Interviewer: The target is the ribosomal silencing factor RsfS from a Caldisericota bacterium: MEKDYKKLVRIAARNLYNKQAENVFIYDVRNVSPFFDWVLVATGKNETHLRALLESLVEEMEKNFLSPHHIEGEEGKRWVVIDYKGFVVHIFLPEVRRYYEFDRIFEGMKKLRFVYRK

The starting nanobody, numbered sequentially, is: QVQLQESGGGLVQAGGSLRLSCKASGITDRINIMTWYRQAPGKERELVALIYSNGRALTVDSVKGRFTISRDNVQNTVYLEMNNLKPEDTAVYYCNALRYNSFRNYWGQGTQVTVSS

Predicted starting complex, target first:
Amino acid sequence: MEKDYKKLVRIAARNLYNKQAENVFIYDVRNVSPFFDWVLVATGKNETHLRALLESLVEEMEKNFLSPHHIEGEEGKRWVVIDYKGFVVHIFLPEVRRYYEFDRIFEGMKKLRFVYRK
Amino acid sequence: QVQLQESGGGLVQAGGSLRLSCKASGITDRINIMTWYRQAPGKERELVALIYSNGRALTVDSVKGRFTISRDNVQNTVYLEMNNLKPEDTAVYYCNALRYNSFRNYWGQGTQVTVSS
Repeated sequence: MEKDYKKLVRIAARNLYNKQAENVFIYDVRNVSPFFDWVLVATGKNETHLRALLESLVEEMEKNFLSPHHIEGEEGKRWVVIDYKGFVVHIFLPEVRRYYEFDRIFEGMKKLRFVYRK
Repeated sequence: QVQLQESGGGLVQAGGSLRLSCKASGITDRINIMTWYRQAPGKERELVALIYSNGRALTVDSVKGRFTISRDNVQNTVYLEMNNLKPEDTAVYYCNALRYNSFRNYWGQGTQVTVSS
């Protein structure tokens, strides 16, 4: 069964947003990656919040029959990367996101909009 | 102490090819993301490509279809295959290695790529 990664990445973004993640964006990378359609970035306020965001995200995506293909940085709680095959999620602490200037990597790329439903 | 060793730059005619390499040494921890940046004179440093530890990668639109990033996790080496080079690709190319747990980000000294028209 082929997965609708546009729908799934929006579900992921809404979950993070509803759990109070900051600066939640989805970047359209279909023109620049043979692996991913979307890059979802979000900020957790602190290590405890980042852990809670990760747990909530994984649980929500399991309800949509999508398990992580690969997770990096989980034990550090400062920058976690979750590869879901058709999209990748980055969750940062605020200082980490600023230090690496991660969002600048995607300057000029379109953002996919999402809206809260339910 | 992590050290990055870049190689493979040089002078090439437009339409030509180069293969850049970046070997990381002195690392006892796993490198999570390896990235190529480039900087032309008078311009800001810009991303070219990045690759995650699982081998999946992103490139910027301006080099899509021409540049390919790959990595060898056993050798802690990242490669940038550059094909159909254009004069606008002229820049110093920098390798970056990132370790999540330490926030430490390691840069090479750069390798010059010059593409003559």

Designer: Every structure and effect on binding here comes from computation, not experiment.

Interviewer: Gain, loss or no change from T to S at position 59 with L to F at position 98?

Designer: Little predicted change, so the starting design remains the incumbent. Serine keeps the backbone pairing with target V32 and adds a hydrogen bond. In CDR3, phenylalanine keeps leucine's contacts with target W79 and Y100 and reaches I105, but binder L50 loses that residue, perhaps an even trade.

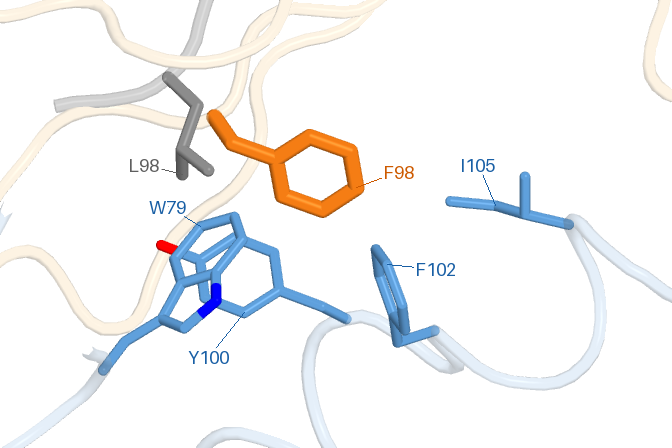
L to F at position 98 near target W79, Y100 and I105, with old side chains gray, new ones orange and target residues blue. Only one of the repeated predictions is pictured each time, with dashes for its possible hydrogen bonds; the description keeps to bonds found in a majority of the models.

Interviewer: Does the variant with Y to H at position 52 and A to P at position 57 lose affinity?

Designer: Yes, a large loss is predicted, with no reliable pose. The CDR2 tyrosine packs against target F36, V81, V88 and H90, hydrogen-bonding to H90. The alanine's backbone bonds to target S33, which proline, lacking an amide hydrogen, may prevent. Either mutation could be responsible.

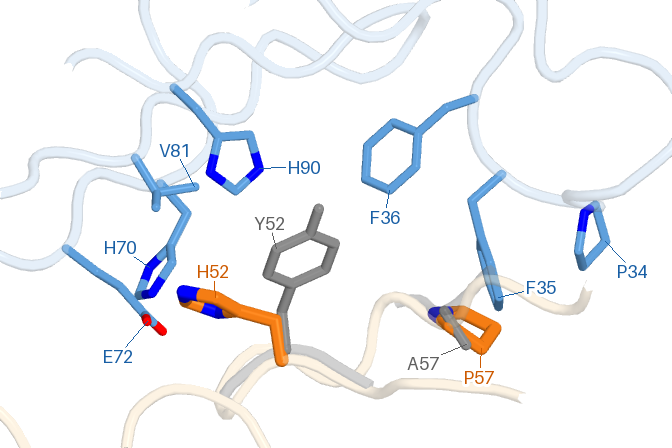
Y to H at position 52 and A to P at position 57, overlaid on the earlier pose near target F35, F36 and H90.

Interviewer: Would Y to L at position 52 alone make the binder better?

Designer: Probably not; it looks far worse, again without a trustworthy pose. Leucine is hydrophobic too, so this pocket seems to need tyrosine's reach, its ring or its hydroxyl bond to target H90.

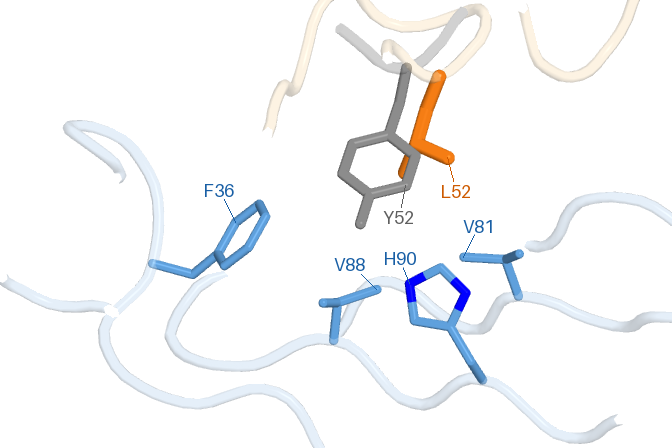
Y to L at position 52 near target F36, V81, V88 and H90.

Interviewer: How do N to G at position 32 and L to R at position 50 alter the interaction?

Designer: It is predicted to be greatly diminished, and the pose becomes uncertain. The asparagine only grazes target E72, while the leucine rests on target I105. Putting a charge against that hydrophobic surface is a plausible cause, though glycine might also loosen CDR1.

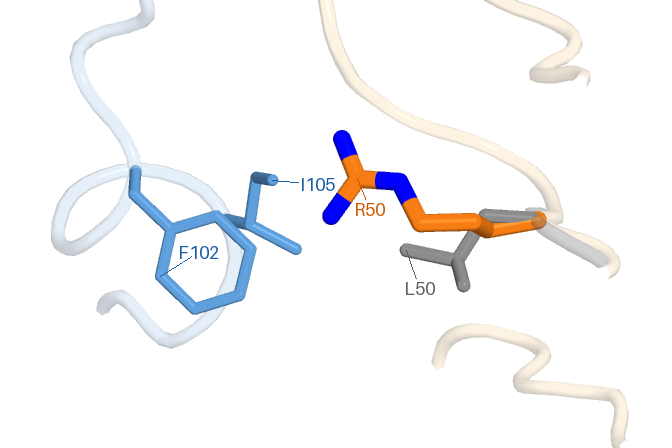
L to R at position 50, overlaid on the earlier pose near target F102 and I105.

Interviewer: Your verdict on R to D at position 56 with F to T at position 103: tighter, looser or the same?

Designer: Much looser in the prediction, with no dependable pose. The arginine forms a salt bridge with target D83, bonds to the backbones of F35 and K85, and packs against F35 and F36. Aspartate would likely repel D83. The phenylalanine's packing on target R78 and V96 is also at stake.

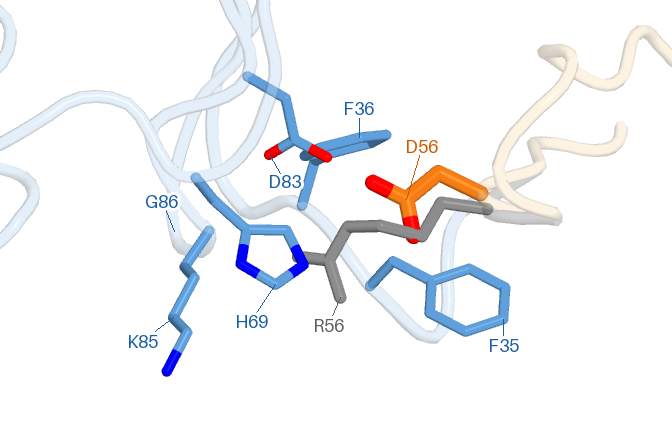
R to D at position 56, overlaid on the earlier pose near target F35, D83 and K85.

Interviewer: Is R to G at position 56 alone likely to hurt?

Designer: Yes, it likely hurts, and the model cannot place the binder confidently. Glycine brings no repelling charge, which suggests the arginine's own bonds and packing matter.

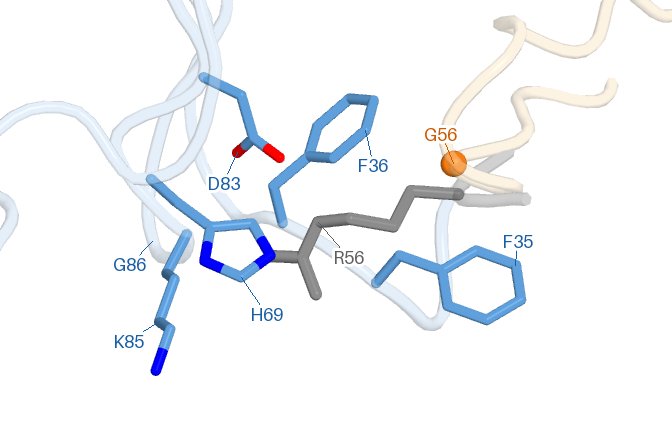
R to G at position 56 near target F35, D83 and K85.

Interviewer: Gain, loss or no change from Y to H at position 100?

Designer: No real predicted change, so the incumbent stays. This CDR3 tyrosine hydrogen-bonds to target E72 and packs against E72, G73, W79 and V81. Histidine retains only G73, while binder N105 gains a bond to target Y100. The contacts don't fully explain this tolerance.

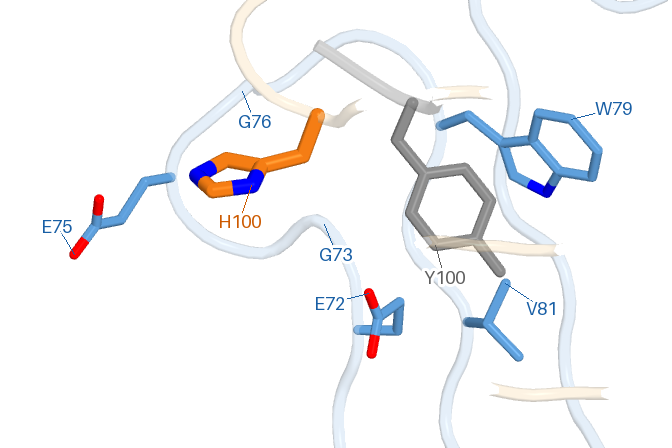
Y to H at position 100 near target E72, G73, W79 and V81.

Interviewer: Does the variant with I to M at position 33 and N to T at position 54 lose affinity?

Designer: No, it gains a great deal of predicted affinity and becomes the incumbent. Methionine in CDR1 covers target W79, as isoleucine does. Threonine keeps asparagine's packing on target H70 but drops its hydrogen bond to D83. A snugger fit is conceivable, but the contacts neither explain the gain nor single out a mutation.

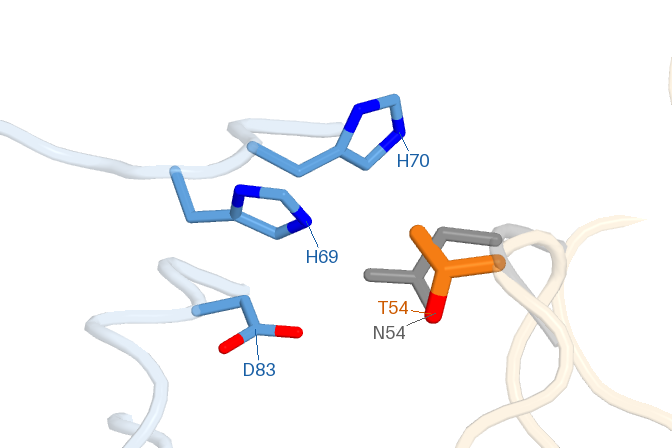
N to T at position 54 near target H69, H70 and D83.

Interviewer: Would G to E at position 55 with N to D at position 105 make the binder better?

Designer: Probably, yes, and both carry forward. Before and after, position 55 just brushes target F35 and position 105 packs against target Y100. The added negative charge might help, but no new contact shows how.

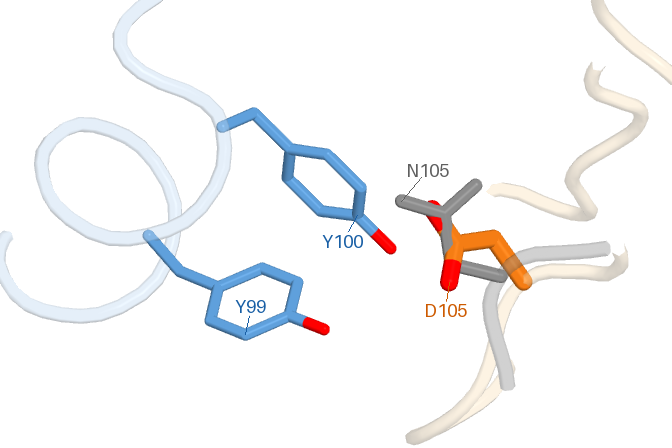
N to D at position 105 near target Y99 and Y100.

Interviewer: How does T to R at position 54 alter the interaction?

Designer: The computed interaction is sharply diminished. Arginine still packs against target H70, and binder L58 even gains target F36, so lost contacts aren't the explanation. A long, charged side chain may fit poorly where compact asparagine and threonine sit.

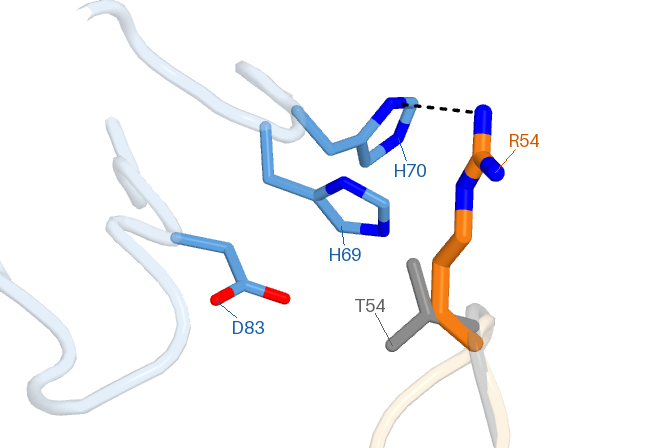
T to R at position 54 near target H69, H70 and D83.

Interviewer: Tighter, looser or the same with A to K at position 57 and T to Y at position 59?

Designer: Predicted to be much looser. Lysine keeps alanine's contacts with target S33 and F35. Tyrosine keeps the backbone pairing with target V32 but loses threonine's additional bond there, and binder R56 loses its bond to target K85. The added bulk may shift CDR2.

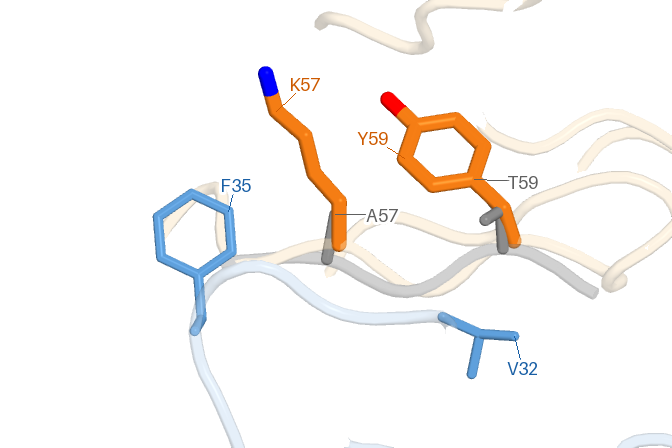
A to K at position 57 and T to Y at position 59 near target V32 and F35.

Interviewer: Are T to P at position 54 and L to R at position 58 likely to hurt?

Designer: Yes, probably badly, and no convincing pose emerges. Proline replaces the threonine against target H70 and could distort the loop. The leucine lies loosely by target V32, V39, I105 and F106, hydrophobic surroundings that should suit arginine poorly.

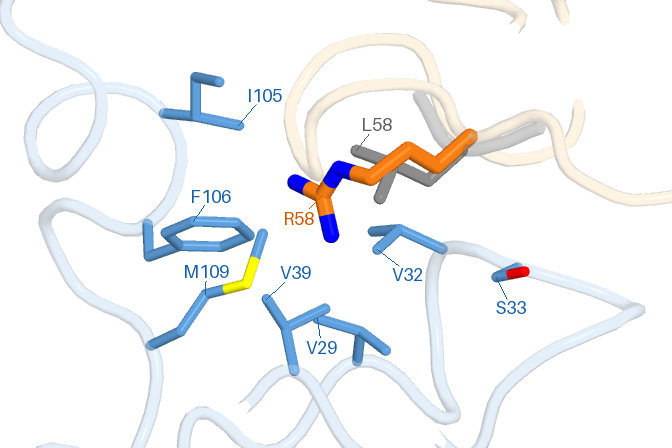
L to R at position 58, overlaid on the earlier pose near target V32, I105 and F106.

Interviewer: Gain, loss or no change from F to V at position 103 with R to E at position 104?

Designer: A predicted gain, making this the incumbent. Phenylalanine here packs only against target R78, whereas valine also reaches W79, V96 and Y100, and its backbone bonds to that tyrosine. The smaller residue may let CDR3 settle closer. Position 104 only skims target Y100 either way, though its charge reversal could contribute.

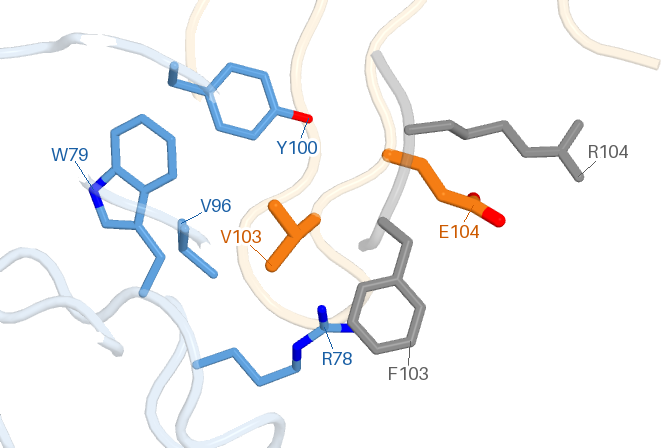
F to V at position 103 and R to E at position 104, with the old binder overlaid on the new pose near target R78, W79, V96 and Y100.

Interviewer: Does the variant with just T to Y at position 59 lose affinity?

Designer: No, predicted affinity is preserved, and the incumbent stays. The backbone pairing with target V32 survives, and the ring adds packing on P34. This points to lysine at position 57 in the earlier pair's loss, although the background now differs.

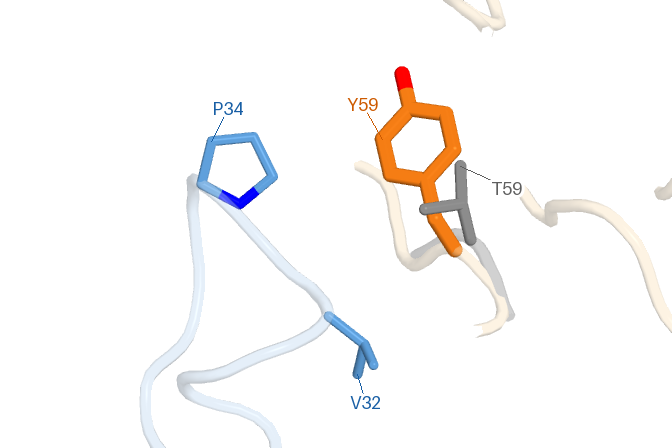
T to Y at position 59 near target V32 and P34.

Interviewer: Would S to R at position 53 with E to L at position 55 make the binder better?

Designer: Probably not; it looks worse. Serine hydrogen-bonds to target H70 and E72. Arginine forms a salt bridge with E72, but binder R30 loses its own, so the two may compete. Leucine, like glutamate, scarcely meets target F35, and it removes a possibly useful charge.

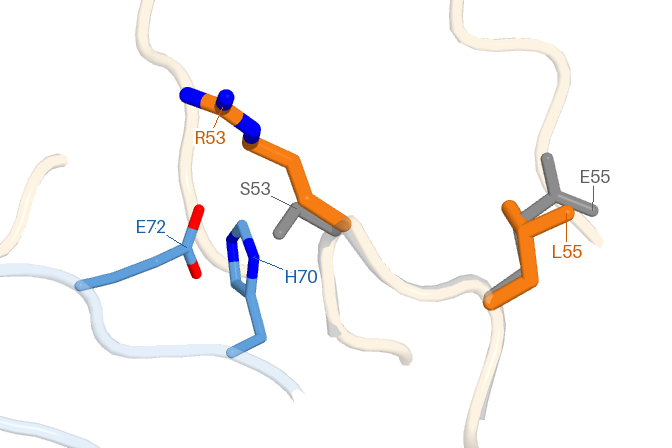
S to R at position 53 and E to L at position 55 near target H70 and E72.

Interviewer: How do S to N at position 102 and V to I at position 103 alter the interaction?

Designer: They leave the modelled interaction essentially unaltered, and neither is kept. Asparagine gives up serine's faint contact with target R78. Isoleucine packs against the same residues as valine, though without the backbone bond to target Y100, so either branched side chain seems to fit.

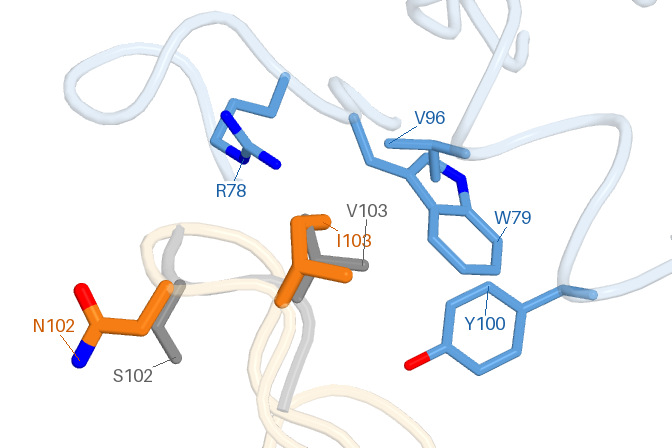
V to I at position 103 and S to N at position 102 near target R78, W79, V96 and Y100.

Interviewer: Tighter, looser or the same with D to T at position 105?

Designer: Predicted to be about the same, so aspartate stays. Both pack against target Y100, suggesting that negative charge isn't essential here.

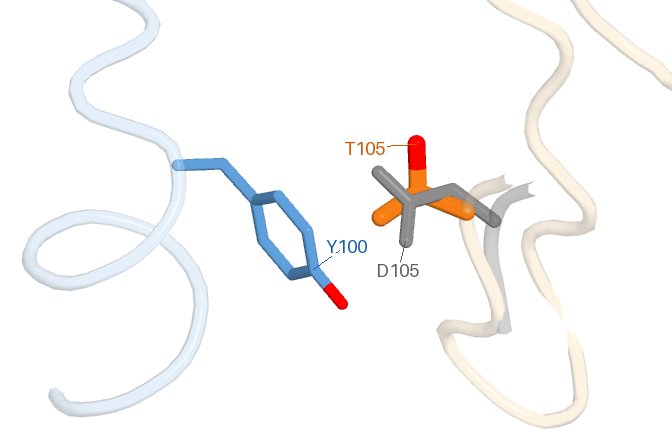
D to T at position 105 near target Y100.

Interviewer: Are N to F at position 101 and V to S at position 103 likely to hurt?

Designer: Yes, they likely do. Asparagine packs against target G73 and G76 and bonds to G76's backbone, while phenylalanine hardly engages that loop. Serine gains a hydrogen bond to target R78 but loses valine's packing on W79 and Y100. Either loss could matter.

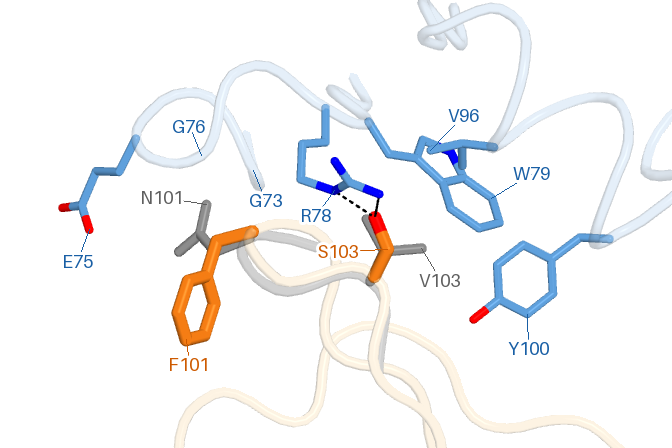
V to S at position 103 and N to F at position 101 near target G76, R78, W79 and Y100.

Interviewer: Gain, loss or no change from Y to F at position 100?

Designer: A predicted gain, and it is kept. The incumbent's tyrosine no longer hydrogen-bonds to target E72, so removing its hydroxyl may spare an unpaired polar group. Phenylalanine loses target G73 but retains E72, W79 and V81, and binder N101 gains a bond to target E75's backbone.

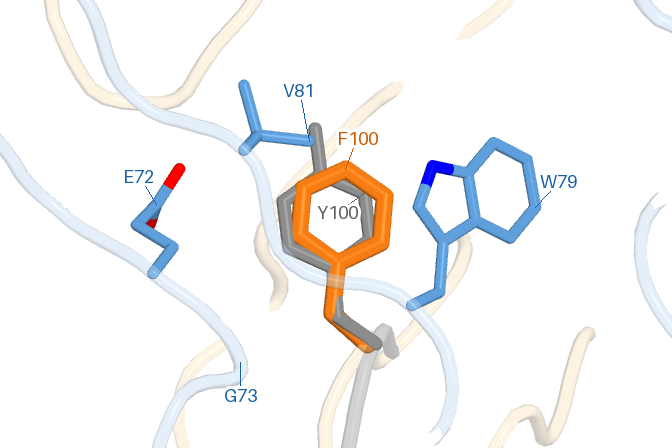
Y to F at position 100 near target E72, G73, W79 and V81.

Interviewer: Which design comes out best overall?

Designer: That one, predicted to bind far better than the start: QVQLQESGGGLVQAGGSLRLSCKASGITDRINMMTWYRQAPGKERELVALIYSTERALTVDSVKGRFTISRDNVQNTVYLEMNNLKPEDTAVYYCNALRFNSVEDYWGQGTQVTVSS

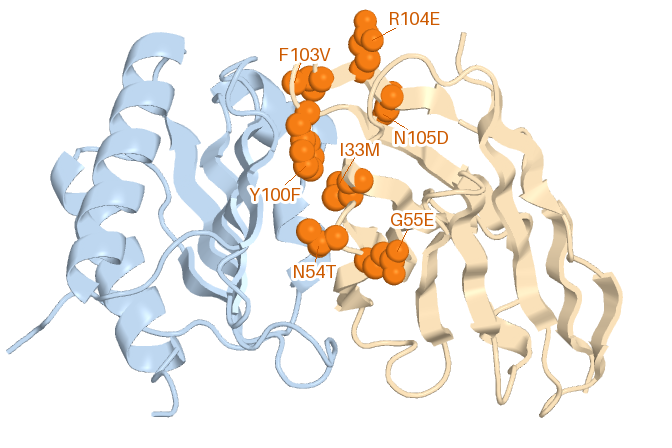
The final complex, target pale blue and binder pale orange, with side chains that differ from the start as orange spheres.

Interviewer: What does this target want from a binder?

Designer: The predictions favor a CDR2 anchored by Y52, in the target's F36, V81 and H90 pocket, and by R56, paired with target D83. They favor compact binder residues at 53, 54 and 57, and leucines at 50 and 58 facing the target's hydrophobic helix. Around target W79, the best binder has M33, L98, F100 and a branched hydrophobic residue at 103, with N101 bonding to the neighboring target loop. Binder positions 59 and 105 look tolerant.

Avoid replacing Y52 or R56, or putting arginine at 54. Positive charges at 50, 53, 57 and 58 and prolines in CDR2 also look unfavorable, though each appears only alongside another mutation.